# An antibody Fv against a YdhG-like protein

The binder covers a patch of strands and loops on a YdhG-like domain-containing protein from Nocardioides, where aromatic side chains lie alongside positively charged ones.

Target sequence: MPKFDSIDDYLASLPDDQRAVVEQIERRVLAVAPDATRVIRYDMPTWQVDGSSLVHAAAWKKHVSLYPVPAAGDADLDRDLAPYAGAKGTLKFSYAEVDYDLIERAVRRLARTRT

Starting Fv: VH: EVQLVESGGGLVQPGGSLRLSCAASGFTFKDYAMNWVRQAPGKGLEWVGEIEDEDEDGTTHYAESVKGRFTISRDDSKNSLYLQMNSLKTEDTAVYYCAREVFADHRRPGFILGFDPWGQGTTVTVSS VL: DIVMTQTPLSLSVTPGQPASISCKSSQSLVNSFGFTGLNWVLQKPGQSPQRLIYEVSNRASGVPDRFSGSGSGTDFTLKISRVEAEDVGVYYCMQSGEGTTFGQGTKLEIK

A model of the two together, with the target as the first chain:
């Protein structure tokens, strides 16, 4: 059985401060891909374009993560993401450090580098 | 050298409990999701469950056959994985393996490269 | 749950001859990012399972090049070009997506 049936059910499960963060992330994803389908995959919010995943996000106890890190090749973006892009290929933000403009830039690159 | 060593198997009566351990060495344990897989005598492999790494809060997932009876935990400071088995049934008789998930250079949901290594296994026998 | 169906369940092969094992999944194993979570595991007699092939066609370290994997979507094949005595054991396909599911296993024996 999946843990959550929808992104709305996932959001309802979160503490208020974490919910607000994931809602802001969703707003930035939809700013890039307004027609994205809202689904749950791997027990986390997932936004899909043309039947494949654009990005996933999850709130954890100490941070929020986005999956995956965008492909390298944009020097300004690569530099700005480096503090948040760990060795495991995720974007990881402590709740105090969430940068929604940077997240939107990352999602735009994910959208442009899709094949 | 990367190693996994299970222990704690033994003979137990139906309805009993048993706790298995898996000692890990040779890698940064906290960065890896870990799995339990079992094999009943003369049968195939059956996934039991997994526990995610530190970055995913050690989230657990279980096979339906053990859900509610088995609990996976980890202690990253001791490089150890555990399986608490309660309300044991005769069909839980098996060799139990711990196994490390392999992942690509960048982690993505639903993208693992199999299990490596596997431990040598510990035998659990549930019998009256 | 994704069901993994292997055929045949048992093979008896003369040394030097090829072997082929089929694995079919009840759903596509292609994940959200286009990767296919199909692996092959070998369990030699009296031993722990060991990683053989990952992501359809990649040989794990130390696996001889007579082993090859292929397939896509729901249909996958493991081939051994020339079976050797050390290849005896049980071969499992394994999906790695939501949860983990093994096929029933295929026992390879030498004739």
């Amino acid at each position: 059985m999946p843990k959550f049936d929808s992104i709305d059910d996932y959001l309802a499960s979160l503490p208020d401060d974490q919910r607000a963060v994931v809602e802001q992330i969703e707003r930035r994803v939809l700013a890039v891909a307004p027609d994205a389908t809202r689904v749950i995959r791997y027990d986390m919010p997932t936004w899909q374009v043309d039947g494949s995943s654009l990005v996933h996000a999850a709130a954890w106890k100490k941070h929020v993560s986005l999956y995956p890190v965008p492909a390298a090749g944009d020097a300004d973006l690569d530099r700005d993401l480096a503090p948040y892009a760990g060795a495991k290929g995720t974007l990881k933000f402590s709740y105090a450090e969430v940068d929604y403009d940077l997240i939107e830039r990352a999602v735009r690159r994910l959208a442009r580098t899709r094949t | 050298e990367v190693q996994l060593v299970e222990s704690g198997g033994g003979l137990v009566q139906p309805g009993g409990s048993l706790r298995l351990s898996c000692a890990a060495s040779g890698f940064t344990f906290k960065d890896y999701a870990m799995n339990w897989v079992r094999q009943a005598p003369g049968k195939g492999l059956e996934w039991v469950g997994e526990i995610e790494d530190e970055d995913e809060d050690g989230t657990t997932h279980y096979a339906e056959s053990v859900k509610g009876r088995f609990t996976i935990s980890r202690d990253d400071s001791k490089n150890s994985l555990y399986l608490q088995m309660n309300s044991l049934k005769t069909e839980d008789t098996a060799v139990y393996y711990c196994a490390r998930e392999v992942f690509a250079d960048h982690r993505r949901p639903g993208f693992i490269l199999g299990f490596d290594p596997w431990g040598q296994g510990t035998t659990v026998t549930v019998s009256s | 749950d994704i069901v993994m169906t292997q055929t045949p369940l048992s093979l008896s092969v003369t040394p030097g001859q090829p072997a082929s094992i089929s694995c079919k999944s009840s759903q596509s194993l292609v994940n959200s990012f286009g990767f296919t979570g199909l692996n092959w595991v070998l369990q030699k007699p009296g031993q722990s399972p060991q990683r053989l092939i990952y992501e359809v066609s990649n040989r794990a370290s130390g696996v001889p090049d007579r082993f090859s994997g292929s397939g896509s979507g729901t249909d996958f094949t493991l081939k051994i070009s020339r079976v050797e005595a050390e290849d005896v054991g049980v071969y499992y396909c394994m999906q790695s997506g939501e949860g983990t599911t093994f096929g029933q296993g295929t026992k390879l024996e030498i004739k």

All structures and binding outcomes here are computed rather than measured. Numbering is sequential along each chain. Binder residues carry VH or VL, and all others belong to the target. Each round is compared with the parent sequence, the best design up to that point.

## CDR-L1 and the VH loops

Do phenylalanine in place of VH Asp57 and threonine in place of VL Ser32 leave the target more firmly bound? No, predicted binding is far weaker. In the parent, VH Asp57 rests against Trp60 and Lys61 and hydrogen-bonds to the Lys61 backbone, while VL Ser32 hydrogen-bonds with Ser53. Phenylalanine's side chain cannot make such a bond, but the variant has no reliable pose to show which substitution matters.

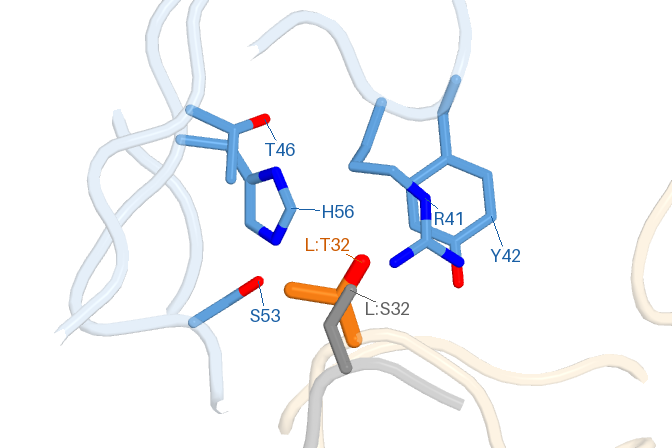
Threonine in place of VL Ser32, overlaid on the parent's pose near Arg41, Tyr42, Ser53 and His56, with the old side chain gray, the new orange and target residues blue. Dashes in these pictures mark polar contacts in a single prediction; a bond that most other predictions lack is treated as absent in the text.

Is binding worse or better with tyrosine in place of VL Ser32 and leucine in place of VL Glu98? Much worse, by prediction. Tyrosine may crowd Ser53, and leucine removes a negative charge that grazes Arg41 and Tyr42. Both explanations are tentative, since the variant cannot be placed with confidence.

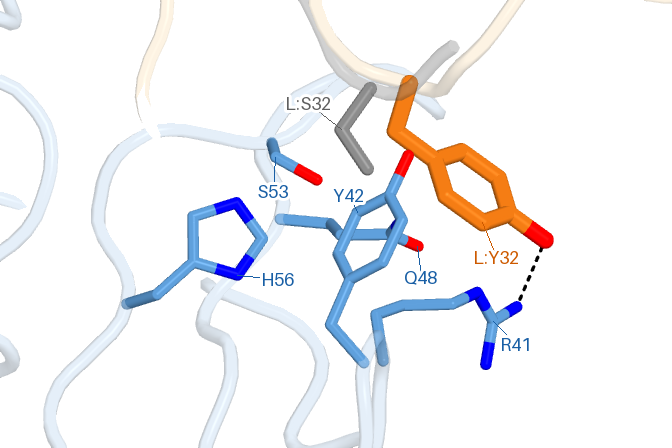
Tyrosine in place of VL Ser32, near Arg41, Tyr42, Ser53 and His56.

Would tryptophan in place of VH Glu56 and phenylalanine in place of VH Pro109 make binding weaker or stronger? Far weaker, the model predicts. The glutamate lies against Trp60 and hydrogen-bonds to Tyr67, and the proline nestles among Tyr42, Met44, His56 and Tyr67. Large rings may not fit these positions, though no dependable pose emerges.

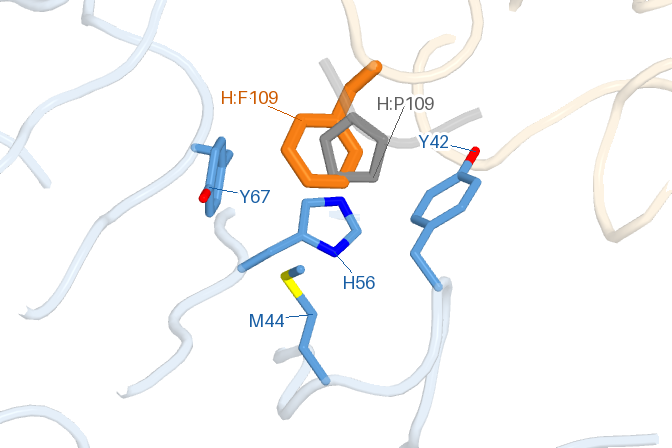
Phenylalanine in place of VH Pro109, near Tyr42, Met44, His56 and Tyr67.

Is the target held more firmly with phenylalanine in place of VH Gly110 and glutamate in place of VL Ser32? Yes, more firmly, as modelled. Glycine only brushes Tyr42, whereas phenylalanine packs against Tyr42, Met44, His56 and Tyr67, and neighbouring VH Pro109 trades Tyr42 and Met44 for Pro68. The glutamate forms a salt bridge with Arg41 and hydrogen-bonds to Tyr42 and Ser53. Elsewhere, Lys88 loses its salt bridge with VH Asp55 and gains a bond to the VH Asp31 backbone. Aromatic packing and charge pairing may both help, and both substitutions enter the parent sequence.

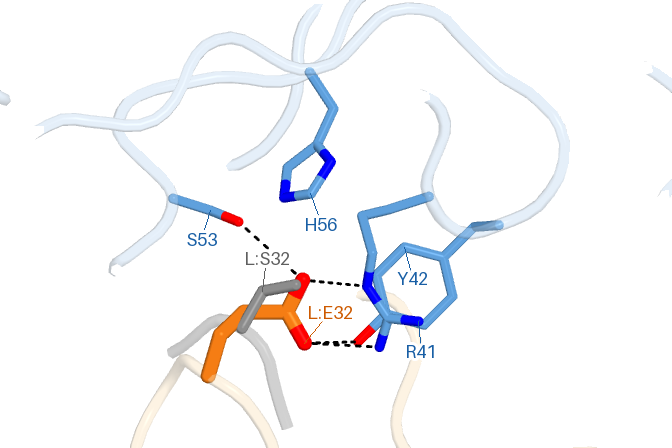
Glutamate in place of VL Ser32, near Arg41, Tyr42, Ser53 and His56.

## Around Lys92, Arg41 and Pro68

Is binding worse or better with threonine in place of VH Asp55 and methionine in place of VL Phe33? Worse, as computed. Threonine keeps the backbone hydrogen bond to His63 and touches Thr90, but loses the Lys92 salt bridge. Methionine scarcely reaches Pro68, where the ring rests in the parent. A new salt bridge between VH Glu52 and Lys88 apparently does not compensate.

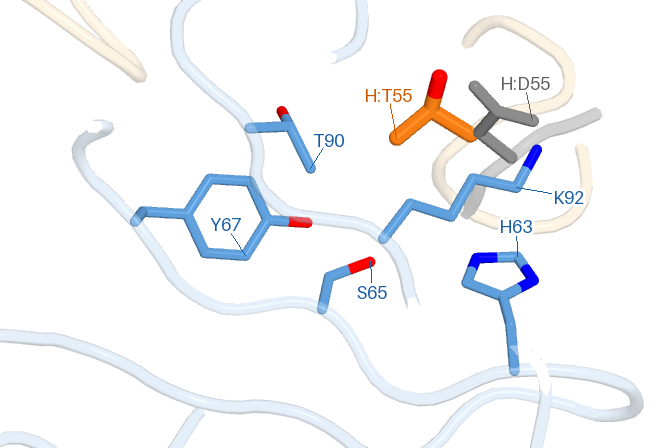
Threonine in place of VH Asp55, near His63, Thr90 and Lys92.

Would alanine in place of VH Arg107 and serine in place of VL Glu32 weaken or strengthen binding? They are expected to weaken it. Alanine settles against Gly89, replacing the arginine's glancing contacts. Serine keeps a bond to Ser53 but loses Arg41 and Tyr42, plausibly the greater cost.

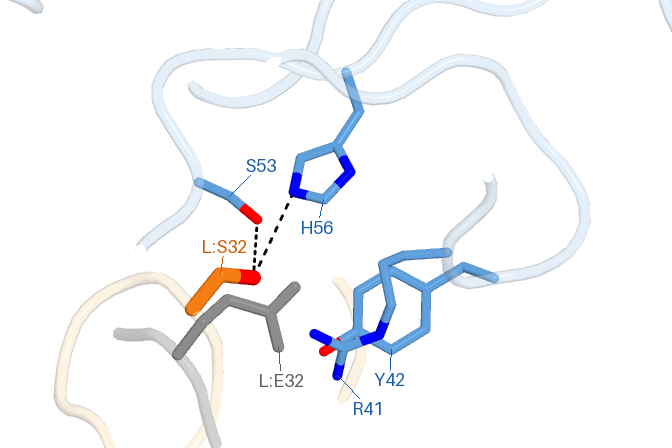
Serine in place of VL Glu32, near Arg41, Tyr42, Ser53 and His56.

Do tyrosine in place of VH Pro109 and valine in place of VH Phe110 give a firmer hold? No, the predicted hold is looser. Proline lies against Tyr67 and Pro68, while tyrosine only skims Pro68 and Lys88. Valine retains Tyr67 but seems too short to reach Tyr42, Met44 and His56.

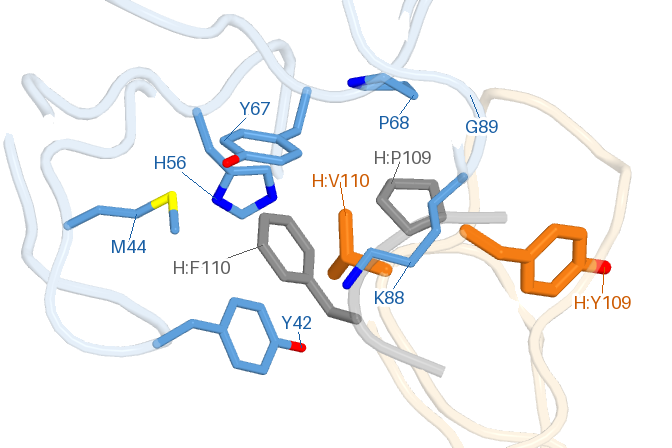
Tyrosine in place of VH Pro109 and valine in place of VH Phe110, near Tyr42, Met44, His56, Tyr67 and Pro68.

Is binding worse or better with tyrosine in place of VL Phe33? Better, by prediction. The ring stays on Pro68 and gains a hydrogen bond to His56. Since the added hydroxyl is the only chemical change, that bond is the likely reason. The tyrosine is carried forward.

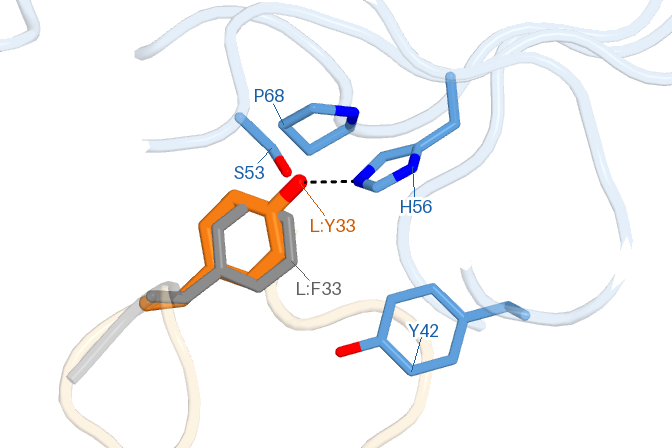
Tyrosine in place of VL Phe33, near Tyr42, Ser53, His56 and Pro68.

## The lysines facing VH

Would a variant with tyrosine in place of VH Ala33 and glycine in place of VH Phe103 bind more weakly or more strongly? More weakly, as modelled. Alanine has no lasting target contact, and tyrosine merely grazes Lys88. Glycine gives up the phenylalanine's packing against Lys88 and may loosen CDR-H3, whose hydrogen bonds to the Gly89 and Pro70 backbones disappear.

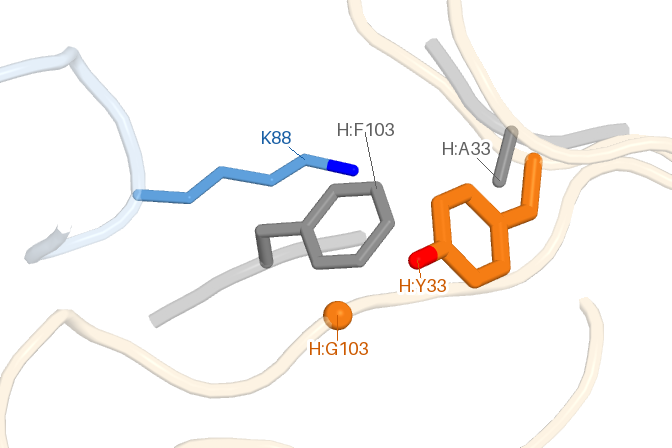
Tyrosine in place of VH Ala33 and glycine in place of VH Phe103, near Lys88.

Do asparagine in place of VH Asp55 and lysine in place of VH Asp105 tighten binding? No, it is predicted to be about as firm. Asparagine keeps the backbone bond to His63 and exchanges the Lys92 salt bridge for a hydrogen bond, which may suffice. VH position 105 hardly meets the target either way. The parent sequence stays.

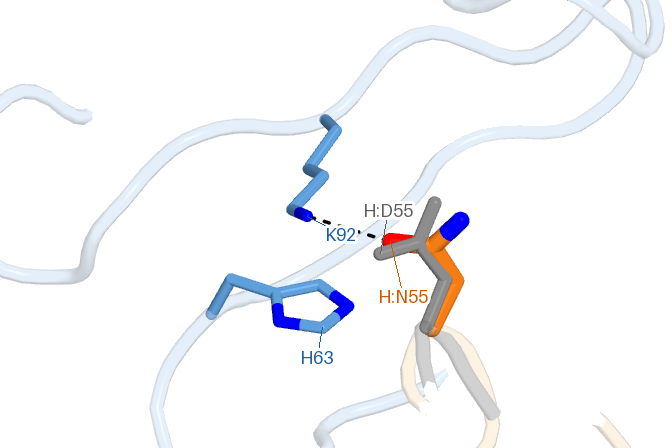
Asparagine in place of VH Asp55, near His63 and Lys92.

## The Arg41 side

Is binding worse or better with isoleucine in place of VH Asp55 and leucine in place of VL Glu32? Far worse, as computed. The parent's acids pair with Lys92 and Arg41 respectively, which hydrocarbon side chains cannot do. That is a plausible cause, although no trustworthy pose confirms it.

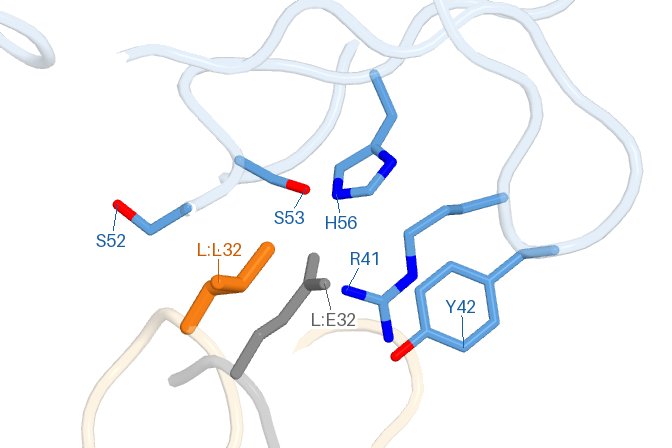
Leucine in place of VL Glu32, near Arg41, Tyr42, Ser53 and His56.

Would aspartate in place of VL Glu32 make binding weaker or stronger? Probably neither, as the predictions are roughly equal. The shorter acid still pairs with Arg41 and bonds to Ser53, and also bonds to Tyr42, suggesting that either length serves. The parent sequence keeps glutamate.

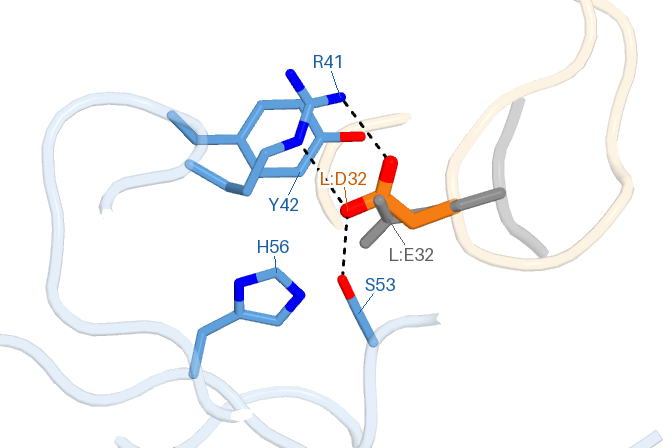
Aspartate in place of VL Glu32, near Arg41, Tyr42, Ser53 and His56.

Is the target bound more firmly with leucine in place of VL Glu32 and tyrosine in place of VL Glu98? No, far less firmly, the model predicts. Both glutamates form salt bridges with Arg41 in the parent. Leucine only leans on Arg41 and loses the Ser53 bond, while tyrosine makes no lasting contact. Removing both acidic partners probably explains the drop.

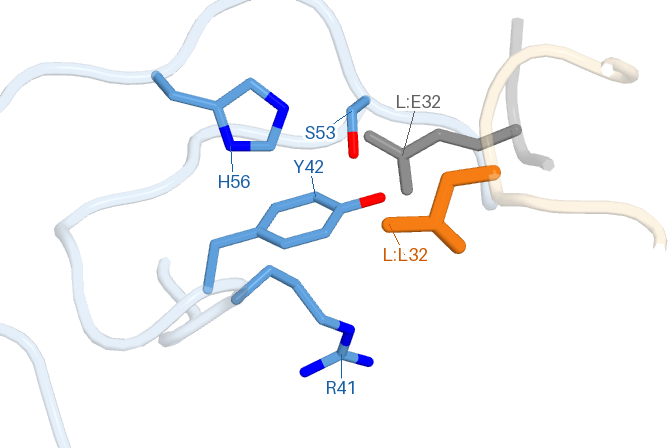
Leucine in place of VL Glu32, near Arg41, Tyr42, Ser53 and His56.

## Along CDR-H3

Is binding worse or better with aspartate in place of VH His106 and alanine in place of VH Phe111? Better, by prediction. The histidine's packing against Ala87 and backbone bond with Gly89 vanish, and VH position 111 has no steady contact before or after. The contacts do not explain this gain. Both substitutions join the parent sequence.

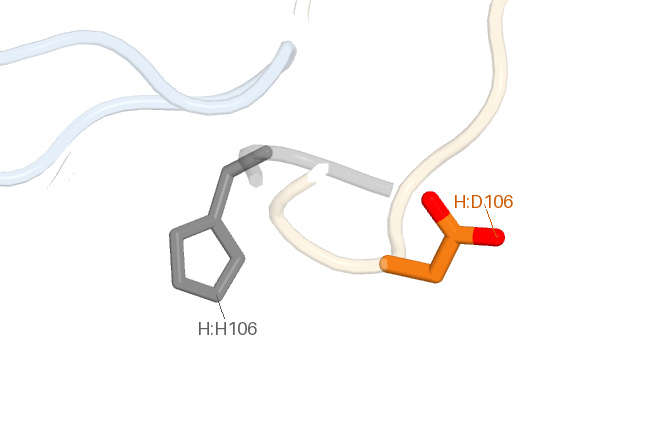
Aspartate in place of VH His106, with the old binder overlaid on the new pose and no target residue close enough to draw.

Would leucine in place of VH Phe110 make binding weaker or stronger? Weaker, as modelled. Leucine keeps Tyr42 but loses Met44, His56 and Tyr67. Hydrophobicity alone seems insufficient here, where a broad, flat ring can span the patch.

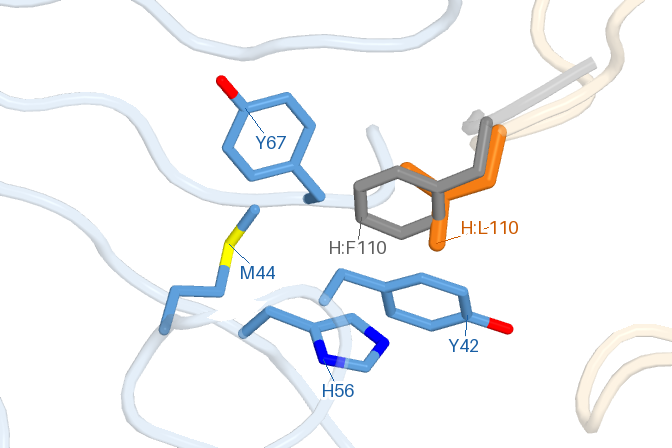
Leucine in place of VH Phe110, near Tyr42, Met44, His56 and Tyr67.

Does glutamine in place of VH Phe103 give a firmer hold? No, the computed hold is about the same. Both side chains lie against Lys88, so this contact appears not to need a ring. The parent sequence keeps phenylalanine.

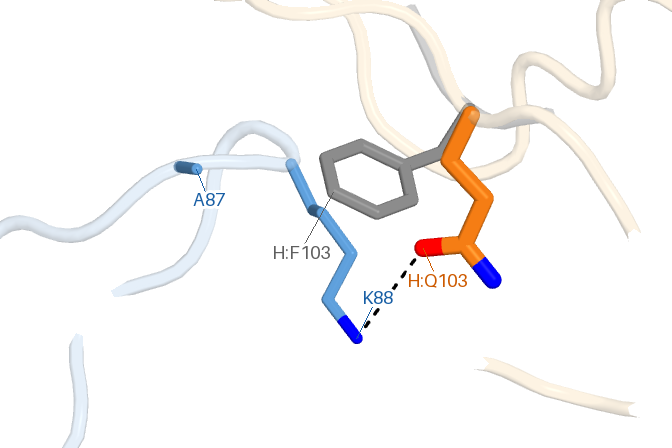
Glutamine in place of VH Phe103, near Ala87 and Lys88.

Is binding worse or better with tyrosine in place of VH Phe103 and leucine in place of VH Phe110? Worse, the model predicts. Tyrosine preserves the Lys88 contact, but leucine again reaches only Tyr42, and VH Pro109 loses Tyr67. Leucine is the likely cause, given its effect alone.

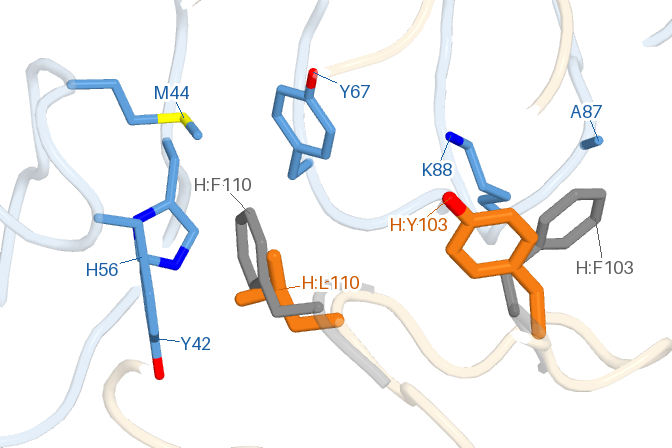
Tyrosine in place of VH Phe103 and leucine in place of VH Phe110, near Tyr42, Met44, His56, Tyr67 and Lys88.

## The whole interface

The best design carries VH Asp106, VH Phe110, VH Ala111, VL Glu32 and VL Tyr33. It has a confidently modelled interface and is predicted to bind far better than the start.

Its sequence: VH: EVQLVESGGGLVQPGGSLRLSCAASGFTFKDYAMNWVRQAPGKGLEWVGEIEDEDEDGTTHYAESVKGRFTISRDDSKNSLYLQMNSLKTEDTAVYYCAREVFADDRRPFAILGFDPWGQGTTVTVSS VL: DIVMTQTPLSLSVTPGQPASISCKSSQSLVNEYGFTGLNWVLQKPGQSPQRLIYEVSNRASGVPDRFSGSGSGTDFTLKISRVEAEDVGVYYCMQSGEGTTFGQGTKLEIK

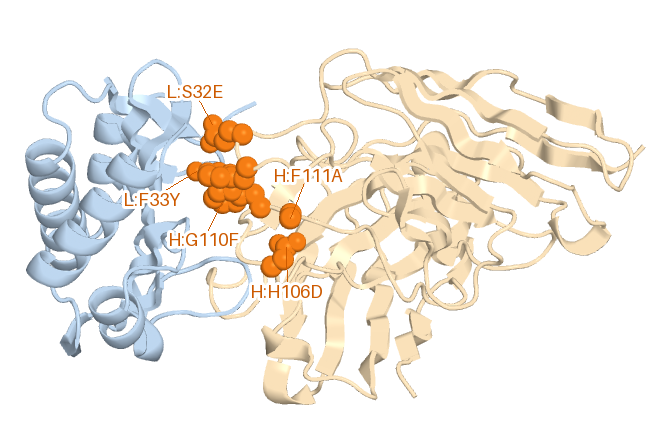
The final complex, with the target pale blue, the binder pale orange and side chains that differ from the start as orange spheres.

The predictions most clearly favor phenylalanine at VH 110, spanning Tyr42, Met44, His56 and Tyr67, and tyrosine at VL 33, resting on Pro68 and bonding to His56. They also favor an acid of either length at VL 32, facing Arg41.

Evidence from paired substitutions supports keeping VL Glu98, VH Pro109 and a polar, largely acidic CDR-H2 facing Trp60, Lys61, Tyr67 and Lys92. VH Asp106 and VH Ala111 are favored together, for unclear reasons. VH 55 appears to tolerate asparagine, and VH 103 glutamine.

The predictions argue against smaller aliphatic residues at VH 110. With less certainty about each position, they also disfavor bulky rings at VH 56, VH 57, VH 109 and VL 32, glycine at VH 103, and hydrophobic replacements for the acids that meet Arg41 and Lys92.